User: The target is a helix-turn-helix transcriptional regulator from Enterobacteriaceae: MDSYKIAYLLSRIHEIEPLVYSLSVSTDITFTEKIKKIIESDLSRNWKLMDLRDILHMSEVSIRKKLEKENNNFNALVLDIRMHHAAKMITSTEKHINSIAYDVGYTSTSYFIRNFKSYFGITPKQFSLKVKRNN

The starting nanobody is: ELQLVESGGGLVQAGGSLTVSCAASGFTLSTGNSGWSRQAPGKERELVAAIFWDGLTLYADTVKGRFTISRDNAKNTLYLQMNSLKPEDTAMYYCAKYVARGNTAVQYWGQGTQVTVSG

Structure prediction before any mutation:
């Protein structure tokens, strides 16, 4: 790889995910933001810390410590991302709740509903009726 | 350690305005999701407003158009500007951050700040 200039690889960006390009210039973003971009690139995946280990070529301990320095942790970050995208889908689409649950990485609609209610204080159905985006 | 300290509550006349704030420490507001909830005596806690890391804001129908949530990232402080207050807005106001415990959400709240609307 180092026999090829990073600039040459970046010029072929249509063959490289935006995430890989973002990591190669990552001095401008936080580690938390790098992890968010990775998770958002495949939102429906059941993300585990070992997946990040394999993608980033970092130990799970190193990943955990870098997030801790930014006052974060993996499970909280995944939850925040899932709930953020679920809320956006509920307020901007006509998708059924079970489809939204699967799109944000849940295999159980009932588990999604419980987590959503715990996070927002109301069920996804109540949310769709009672909460509006500020356009 | 995580800390959320709400302040700015008080007694206000109906139709008046009040701003409550929440100083956060031990985590960064701009990289996560946070919000305001409230609880009136004898009632369940309810969502009032939320702000996400990308600046998306959400409001309960009962407060939309009257309340504005905002965040000062430099001060790591969350605000709720409340206008056109009604007696029904009387409640303890909490700022909240979600903390994962296993695969479930657990809300972390401060002590709250009392808002009382008379008239």
């Amino acid at each position: 790889m180092d026999s090829y200039k990073i600039a040459y690889l970046l010029s072929r960006i249509h063959e490289i995910e935006p995430l890989v390009y973002s990591l190669s210039v990552s001095t401008d973003i936080t580690f938390t933001e790098k992890i968010k971009k990775i998770i958002e690139s495949d939102l429906s995946r059941n993300w585990k810390l070992m997946d990040l280990r394999d993608i980033l070529h970092m130990s799970e301990v190193s990943i955990r410590k870098k997030l801790e320095k930014e006052n974060n942790n993996f499970n909280a970050l995944v939850l925040d991302i899932r709930m953020h995208h679920a809320a956006k889908m509920i307020t901007s689409t006509e998708k059924h709740i079970n489809s939204i649950a699967y799109d944000v990485g849940y295999t159980s609609t009932s588990y999604f509903i419980r987590n959503f209610k715990s996070y927002f204080g109301i069920t996804p159905k109540q949310f769709s009726l009672k909460v509006k985006r500020n356009n | 350690e995580l800390q959320l300290v709400e302040s700015g509550g008080g007694l206000v006349q109906a139709g008046g305005s009040l701003t409550v704030s929440c100083a956060a420490s031990g985590f960064t507001l701009s990289t996560g999701n946070s919000g305001w909830s409230r609880q009136a005596p004898g009632k369940e806690r309810e969502l009032v407003a939320a702000i996400f890391w990308d600046g998306l804001t959400l409001y309960a129908d009962t407060v939309k158009g009257r309340f504005t949530i905002s965040r000062d990232n430099a001060k790591n402080t969350l605000y709720l500007q409340m206008n056109s207050l009604k007696p029904e807005d009387t409640a303890m106001y909490y700022c909240a951050k979600y903390v994962a415990r296993g695969n479930t959400a657990v809300q972390y709240w401060g002590q709250g700040t009392q808002v009382t609307v008379s008239g």

Where do they meet?

Model: All structures and outcomes here are computed, not measured. Numbering is sequential along each chain, with no antibody scheme. The binder's CDR2 covers the target helix around H84 and pairs its backbone with target K132 and N134. CDR1 and CDR3 converge on target Y119.

User: Is D to V at binder position 54 favourable or unfavourable for binding?

Model: Strongly unfavourable, by prediction. In CDR2, D54 hydrogen-bonds to target H84 and forms a salt bridge with target K88. Valine can do neither, which may explain why the variant has no reliable pose. The starting design remains the incumbent, the best so far.

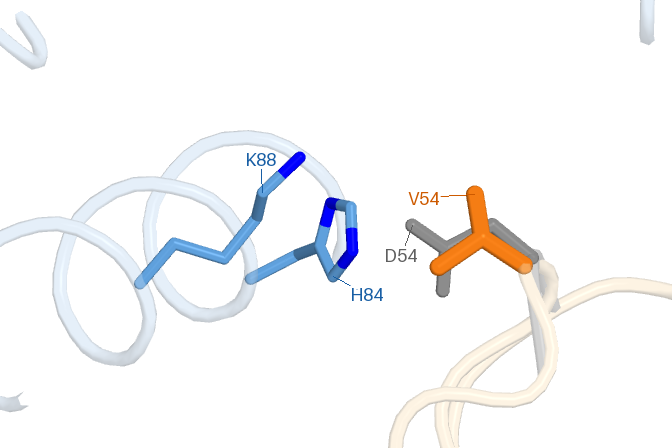
D to V at position 54, overlaid on the earlier pose, with the old side chain gray, the new orange, and target H84 and K88 blue. In every panel, a dashed line is a polar contact in that particular model; the text follows the consensus of the predictions, so the two can differ.

User: What do L to F at position 56 and Y to R at position 59 do to affinity?

Model: They raise predicted affinity, giving a new incumbent. In CDR2, F56 lies against target K88 and R133, as leucine does. R59 keeps the backbone bond to target K132 and contact with target N134, and adds packing against K132 while binder K64 loses it. Neither substitution can be credited alone.

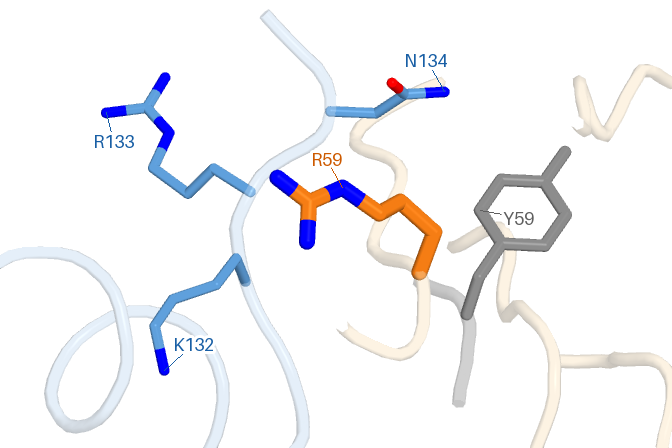
Y to R at position 59, beside target K132, R133 and N134.

User: Would Q to N at position 107 make a stronger or weaker binder?

Model: Weaker, as modelled, so it is dropped. In CDR3, Q107 hydrogen-bonds to the backbone of target Y119. The shorter asparagine bonds to the backbones of both target S118 and Y119, so the contacts don't explain the decline.

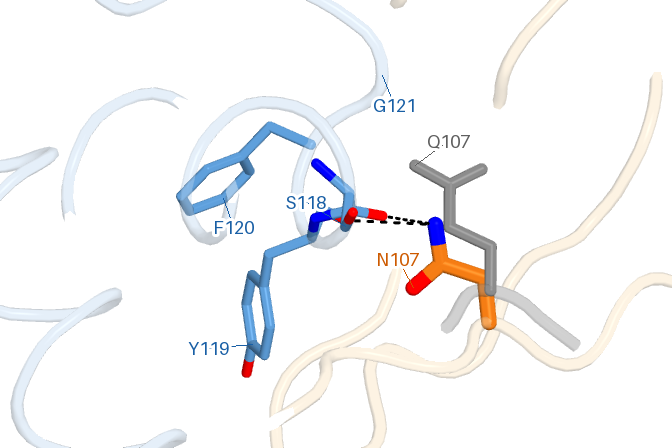
Q to N at position 107, near target S118 and Y119.

User: T to S at position 57 with V to G at position 99 would impair recognition. True?

Model: True; predicted recognition suffers badly, and the incumbent stays. T57 in CDR2 pairs backbones with target N134, while V99 in CDR3 has no steady target contact. The variant cannot be placed confidently. Glycine might loosen CDR3, but this trial doesn't separate the substitutions.

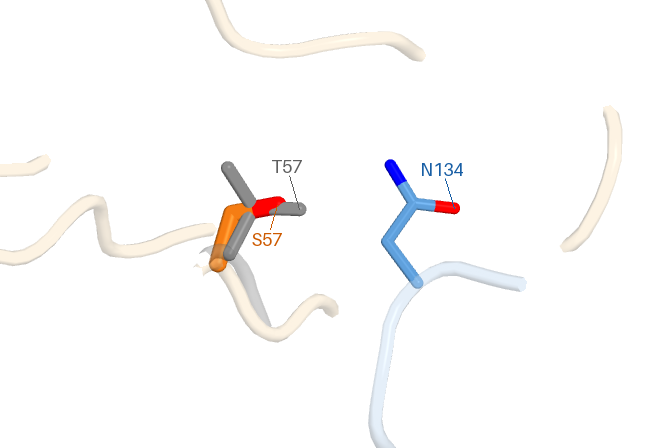
T to S at position 57, overlaid on the earlier pose beside target N134.

User: Take F to K at position 52, W to Y at 53, A to E at 100 and A to L at 105. Favourable or unfavourable?

Model: Very unfavourable in the prediction, so none is kept. CDR2's F52 contacts target H84, A87 and F120, and its neighbour W53 contacts target K36, D80, I81 and H84. In CDR3, A100 meets target A76 and L79, and A105 meets target S118 and Y119. No convincing pose remains, perhaps because two charges enter largely nonpolar patches.

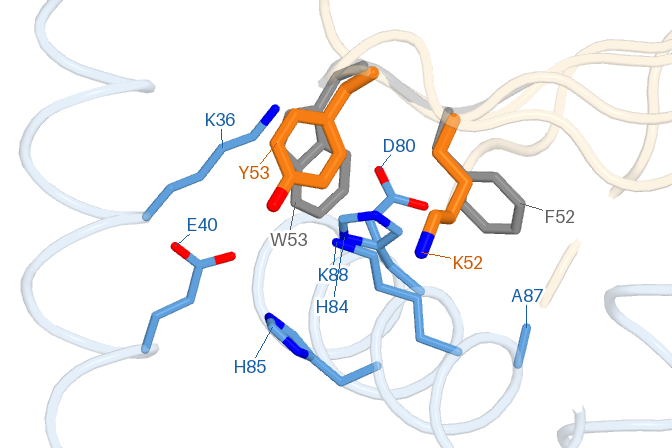
W to Y at position 53 and F to K at 52, overlaid on the earlier pose near target K36, D80, H84 and A87.

User: How does N to T at position 33 affect affinity?

Model: It lowers computed affinity, so N33 stays in CDR1. Both side chains hydrogen-bond to target Y119, and threonine also rests against it, but binder F52 loses contact with target A87. The branched side chain may disturb nearby packing.

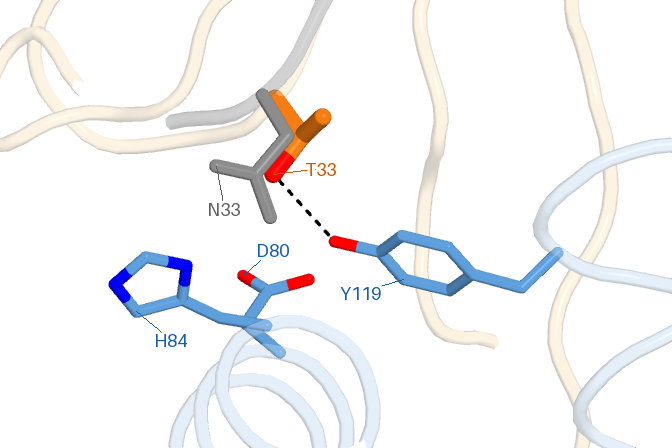
N to T at position 33, with target D80, H84 and Y119.

User: Stronger or weaker with Y to L at position 98?

Model: Predicted weaker, and the incumbent holds. Y98 in CDR3 touches target Y119 and F120, whereas leucine reaches only Y119. Binder L58 also loses target R133. Reduced packing may be the cost in this setting.

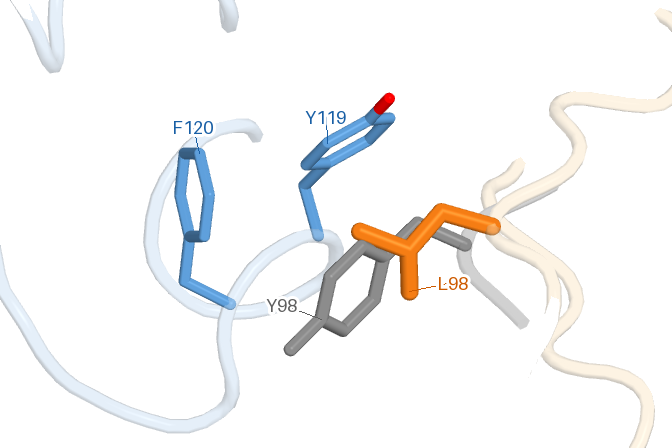
Y to L at position 98, beside target Y119 and F120.

User: G to Y at position 32, R to D at 59, N to L at 103 and Q to F at 107 would impair recognition. True?

Model: True; severe impairment is expected, and all are discarded. G32 in CDR1 only grazes target K36. Binder R59 lies against target K132 and N134, while binder N103 and Q107 hydrogen-bond to target Y111 and Y119, respectively. The variant has no dependable pose. Added bulk or charge reversal could be responsible.

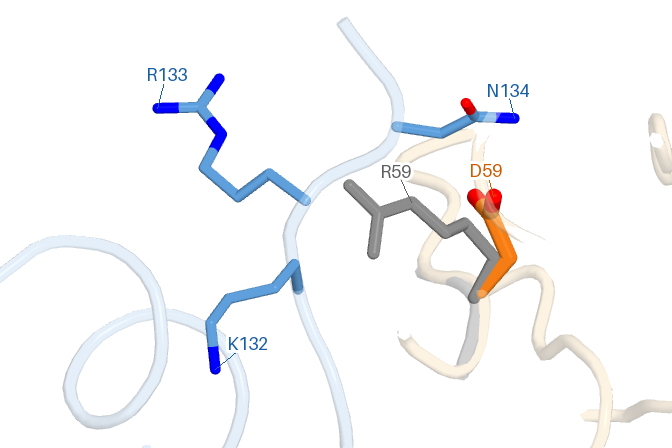
R to D at position 59, overlaid on the earlier pose by target K132, R133 and N134.

User: Are D to S at position 54, L to V at 58, Y to A at 98 and Q to L at 107 favourable or unfavourable together?

Model: Favourable, as computed, and all four join the incumbent. Binder S54 keeps the bond to target H84 without the salt bridge. In CDR2, L58 touches target T91, F127, V131 and R133; valine retains only V131. Binder A98 and L107 both rest on target Y119, giving up the target F120 contact and the backbone bond, respectively. Elsewhere, framework L47 gains target I122, and CDR3's T104 bonds to target N115. Smaller side chains may let the binder settle differently, though no substitution is isolated.

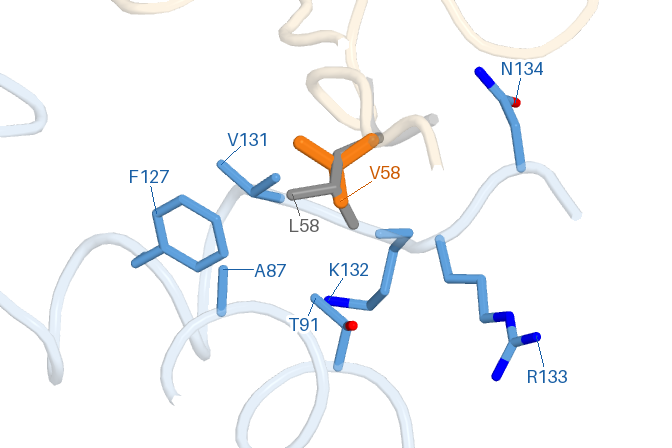
L to V at position 58, among target T91, F127, V131 and R133.

User: What happens to affinity with W to N at position 53, V to M at 58, A to I at 100 and G to D at 102?

Model: Predicted affinity falls sharply, so the incumbent stands. Binder W53 now contacts target K36, E40 and H84. Binder V58 meets target V131, A100 meets target A76, and G102 brushes target N75. The variant finds no trustworthy placement, possibly from losing the large ring while enlarging three other side chains.

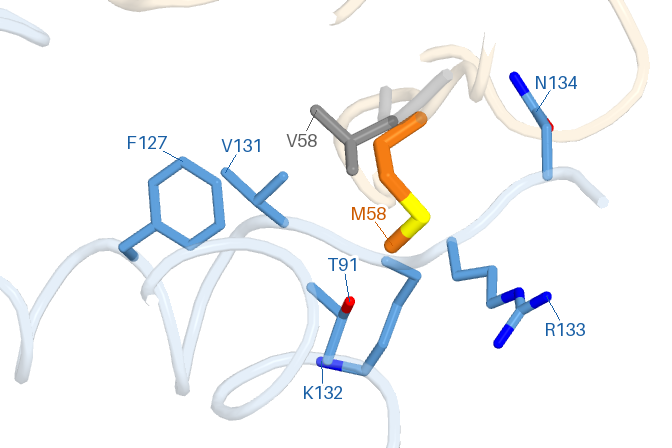
V to M at position 58, overlaid on the earlier pose near target F127 and V131.

User: Would you call the binder stronger or weaker after T to I at position 104?

Model: Much weaker, by prediction, so T104 stays. Its hydrogen bond to target N115 disappears, and isoleucine finds no stable partner. The pose shifts, and binder R59 loses its packing against target K132. This suggests the threonine hydroxyl helps anchor CDR3.

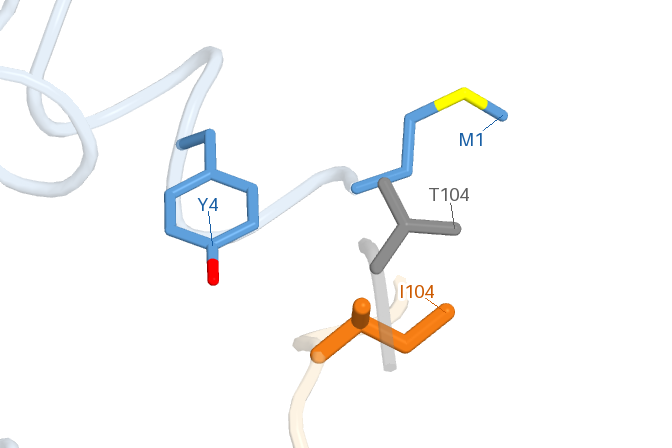
T to I at position 104, with the old binder overlaid on the new pose near target M1 and Y4.

User: S to D at position 54 would impair recognition. True?

Model: Not true; modelled recognition holds about steady, and S54 remains. Aspartate keeps the bond to target H84 and restores the salt bridge to target K88. Given valine's result, the hydrogen bond seems to matter more than the charge.

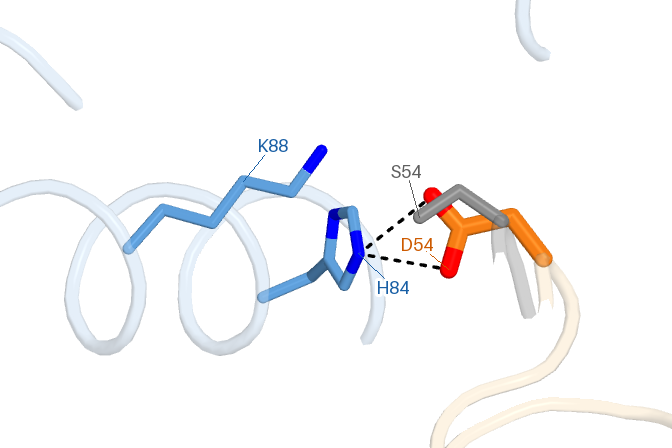
S to D at position 54, beside target H84 and K88.

User: Is V to I at position 58 favourable or unfavourable?

Model: Highly unfavourable in the prediction, so valine stays. Isoleucine adds target F127 to the V131 contact, and binder A100 and A105 gain target N75 and L79, respectively, but binder L47 loses target I122. Equally large leucine is tolerated in earlier incumbents, so shape or context may matter; the contacts don't fully explain so large a drop.

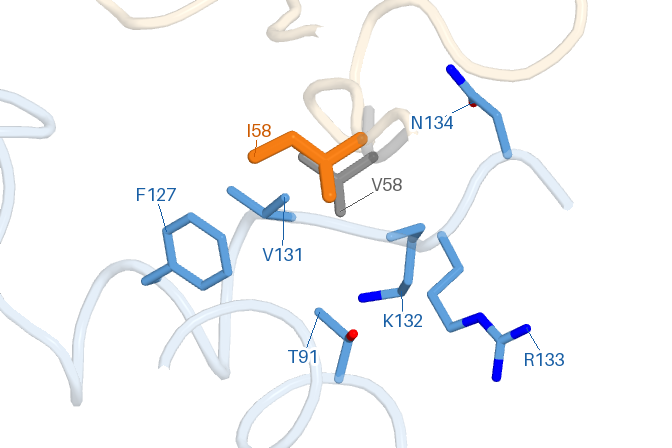
V to I at position 58, near target F127 and V131.

User: What do S to G at position 54, F to L at 56, T to I at 104 and A to V at 105 do to affinity?

Model: They greatly lower expected affinity, and none carries forward. Binder S54 and T104 bond to target H84 and N115, respectively. Binder F56 touches target H84, K88 and R133, and binder A105 touches target S118 and Y119. No reliable pose emerges. The substitution at 104 is damaging alone and may suffice.

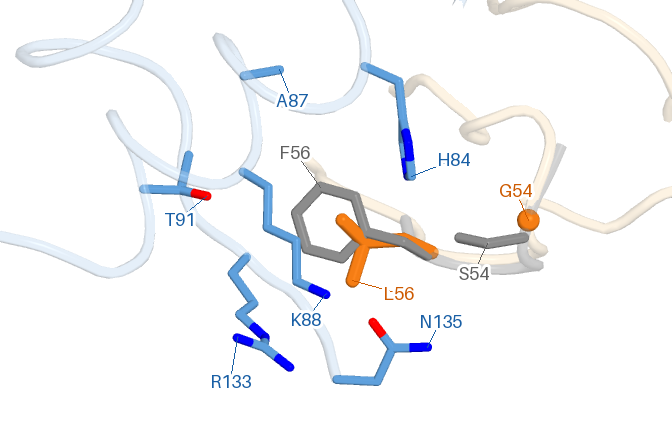
F to L at position 56 and S to G at 54, overlaid on the earlier pose by target H84, K88 and R133.

User: Stronger or weaker with T to S at position 57 alone?

Model: Predicted stronger, and it becomes the incumbent. Serine keeps the backbone pairing with target N134, adds another hydrogen bond to it, and gains a backbone bond with target N135. Binder F52, F56 and V58 pick up target M83, A87 and R133, respectively. Removing the methyl may allow a closer fit. That casts suspicion on glycine at 99 in the earlier pair, although the background differs.

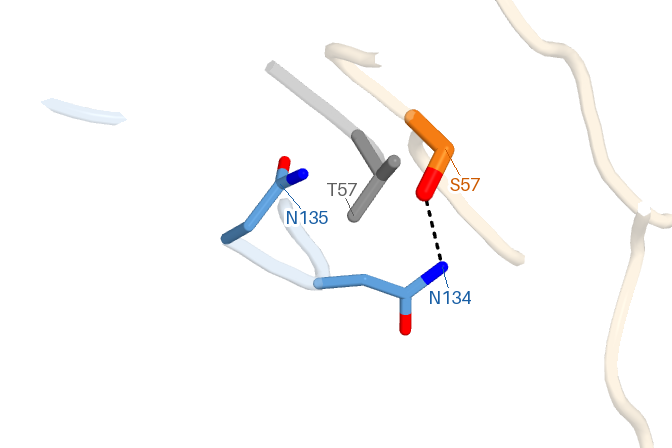
T to S at position 57, beside target N134 and N135.

User: Which design is best overall?

Model: This incumbent, predicted to bind far better than the start, carries S54, F56, S57, V58, R59, A98 and L107: ELQLVESGGGLVQAGGSLTVSCAASGFTLSTGNSGWSRQAPGKERELVAAIFWSGFSVRADTVKGRFTISRDNAKNTLYLQMNSLKPEDTAMYYCAKAVARGNTAVLYWGQGTQVTVSG

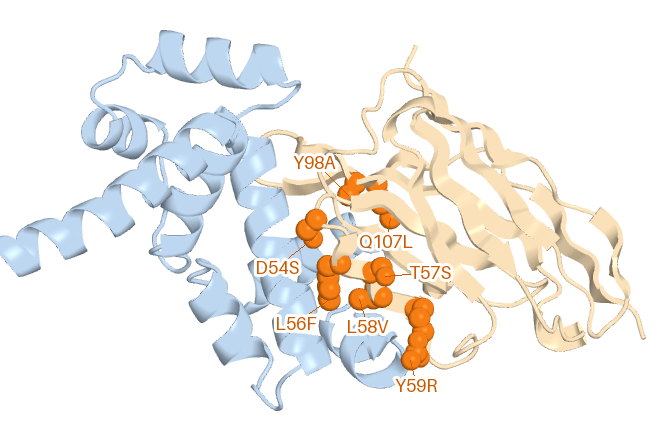
The final complex, with the target pale blue, the binder pale orange and side chains that differ from the start as orange spheres.

User: What does this target want from a binder?

Model: The predictions favour a CDR2 with aromatics at 52, 53 and 56 around target H84, a small hydrogen-bonding residue at 54, and serine at 57. Binder positions 57, 59 and 61 pair backbones with target N134, K132 and K130. At binder position 58, valine is preferred to isoleucine.

Around target Y119, they favour binder N33 and nonpolar A98, A105 and L107, with binder T104 bonding to target N115. The gains with binder F56, V58, R59, A98 and L107 appear only in combinations.

They disfavour valine at 54, isoleucine at 104, threonine at 33, leucine at 98 and asparagine at 107. Less certainly, they argue against replacing the aromatics at 52 and 53 or putting glycine at 99. Extra contacts alone do not ensure better predicted binding.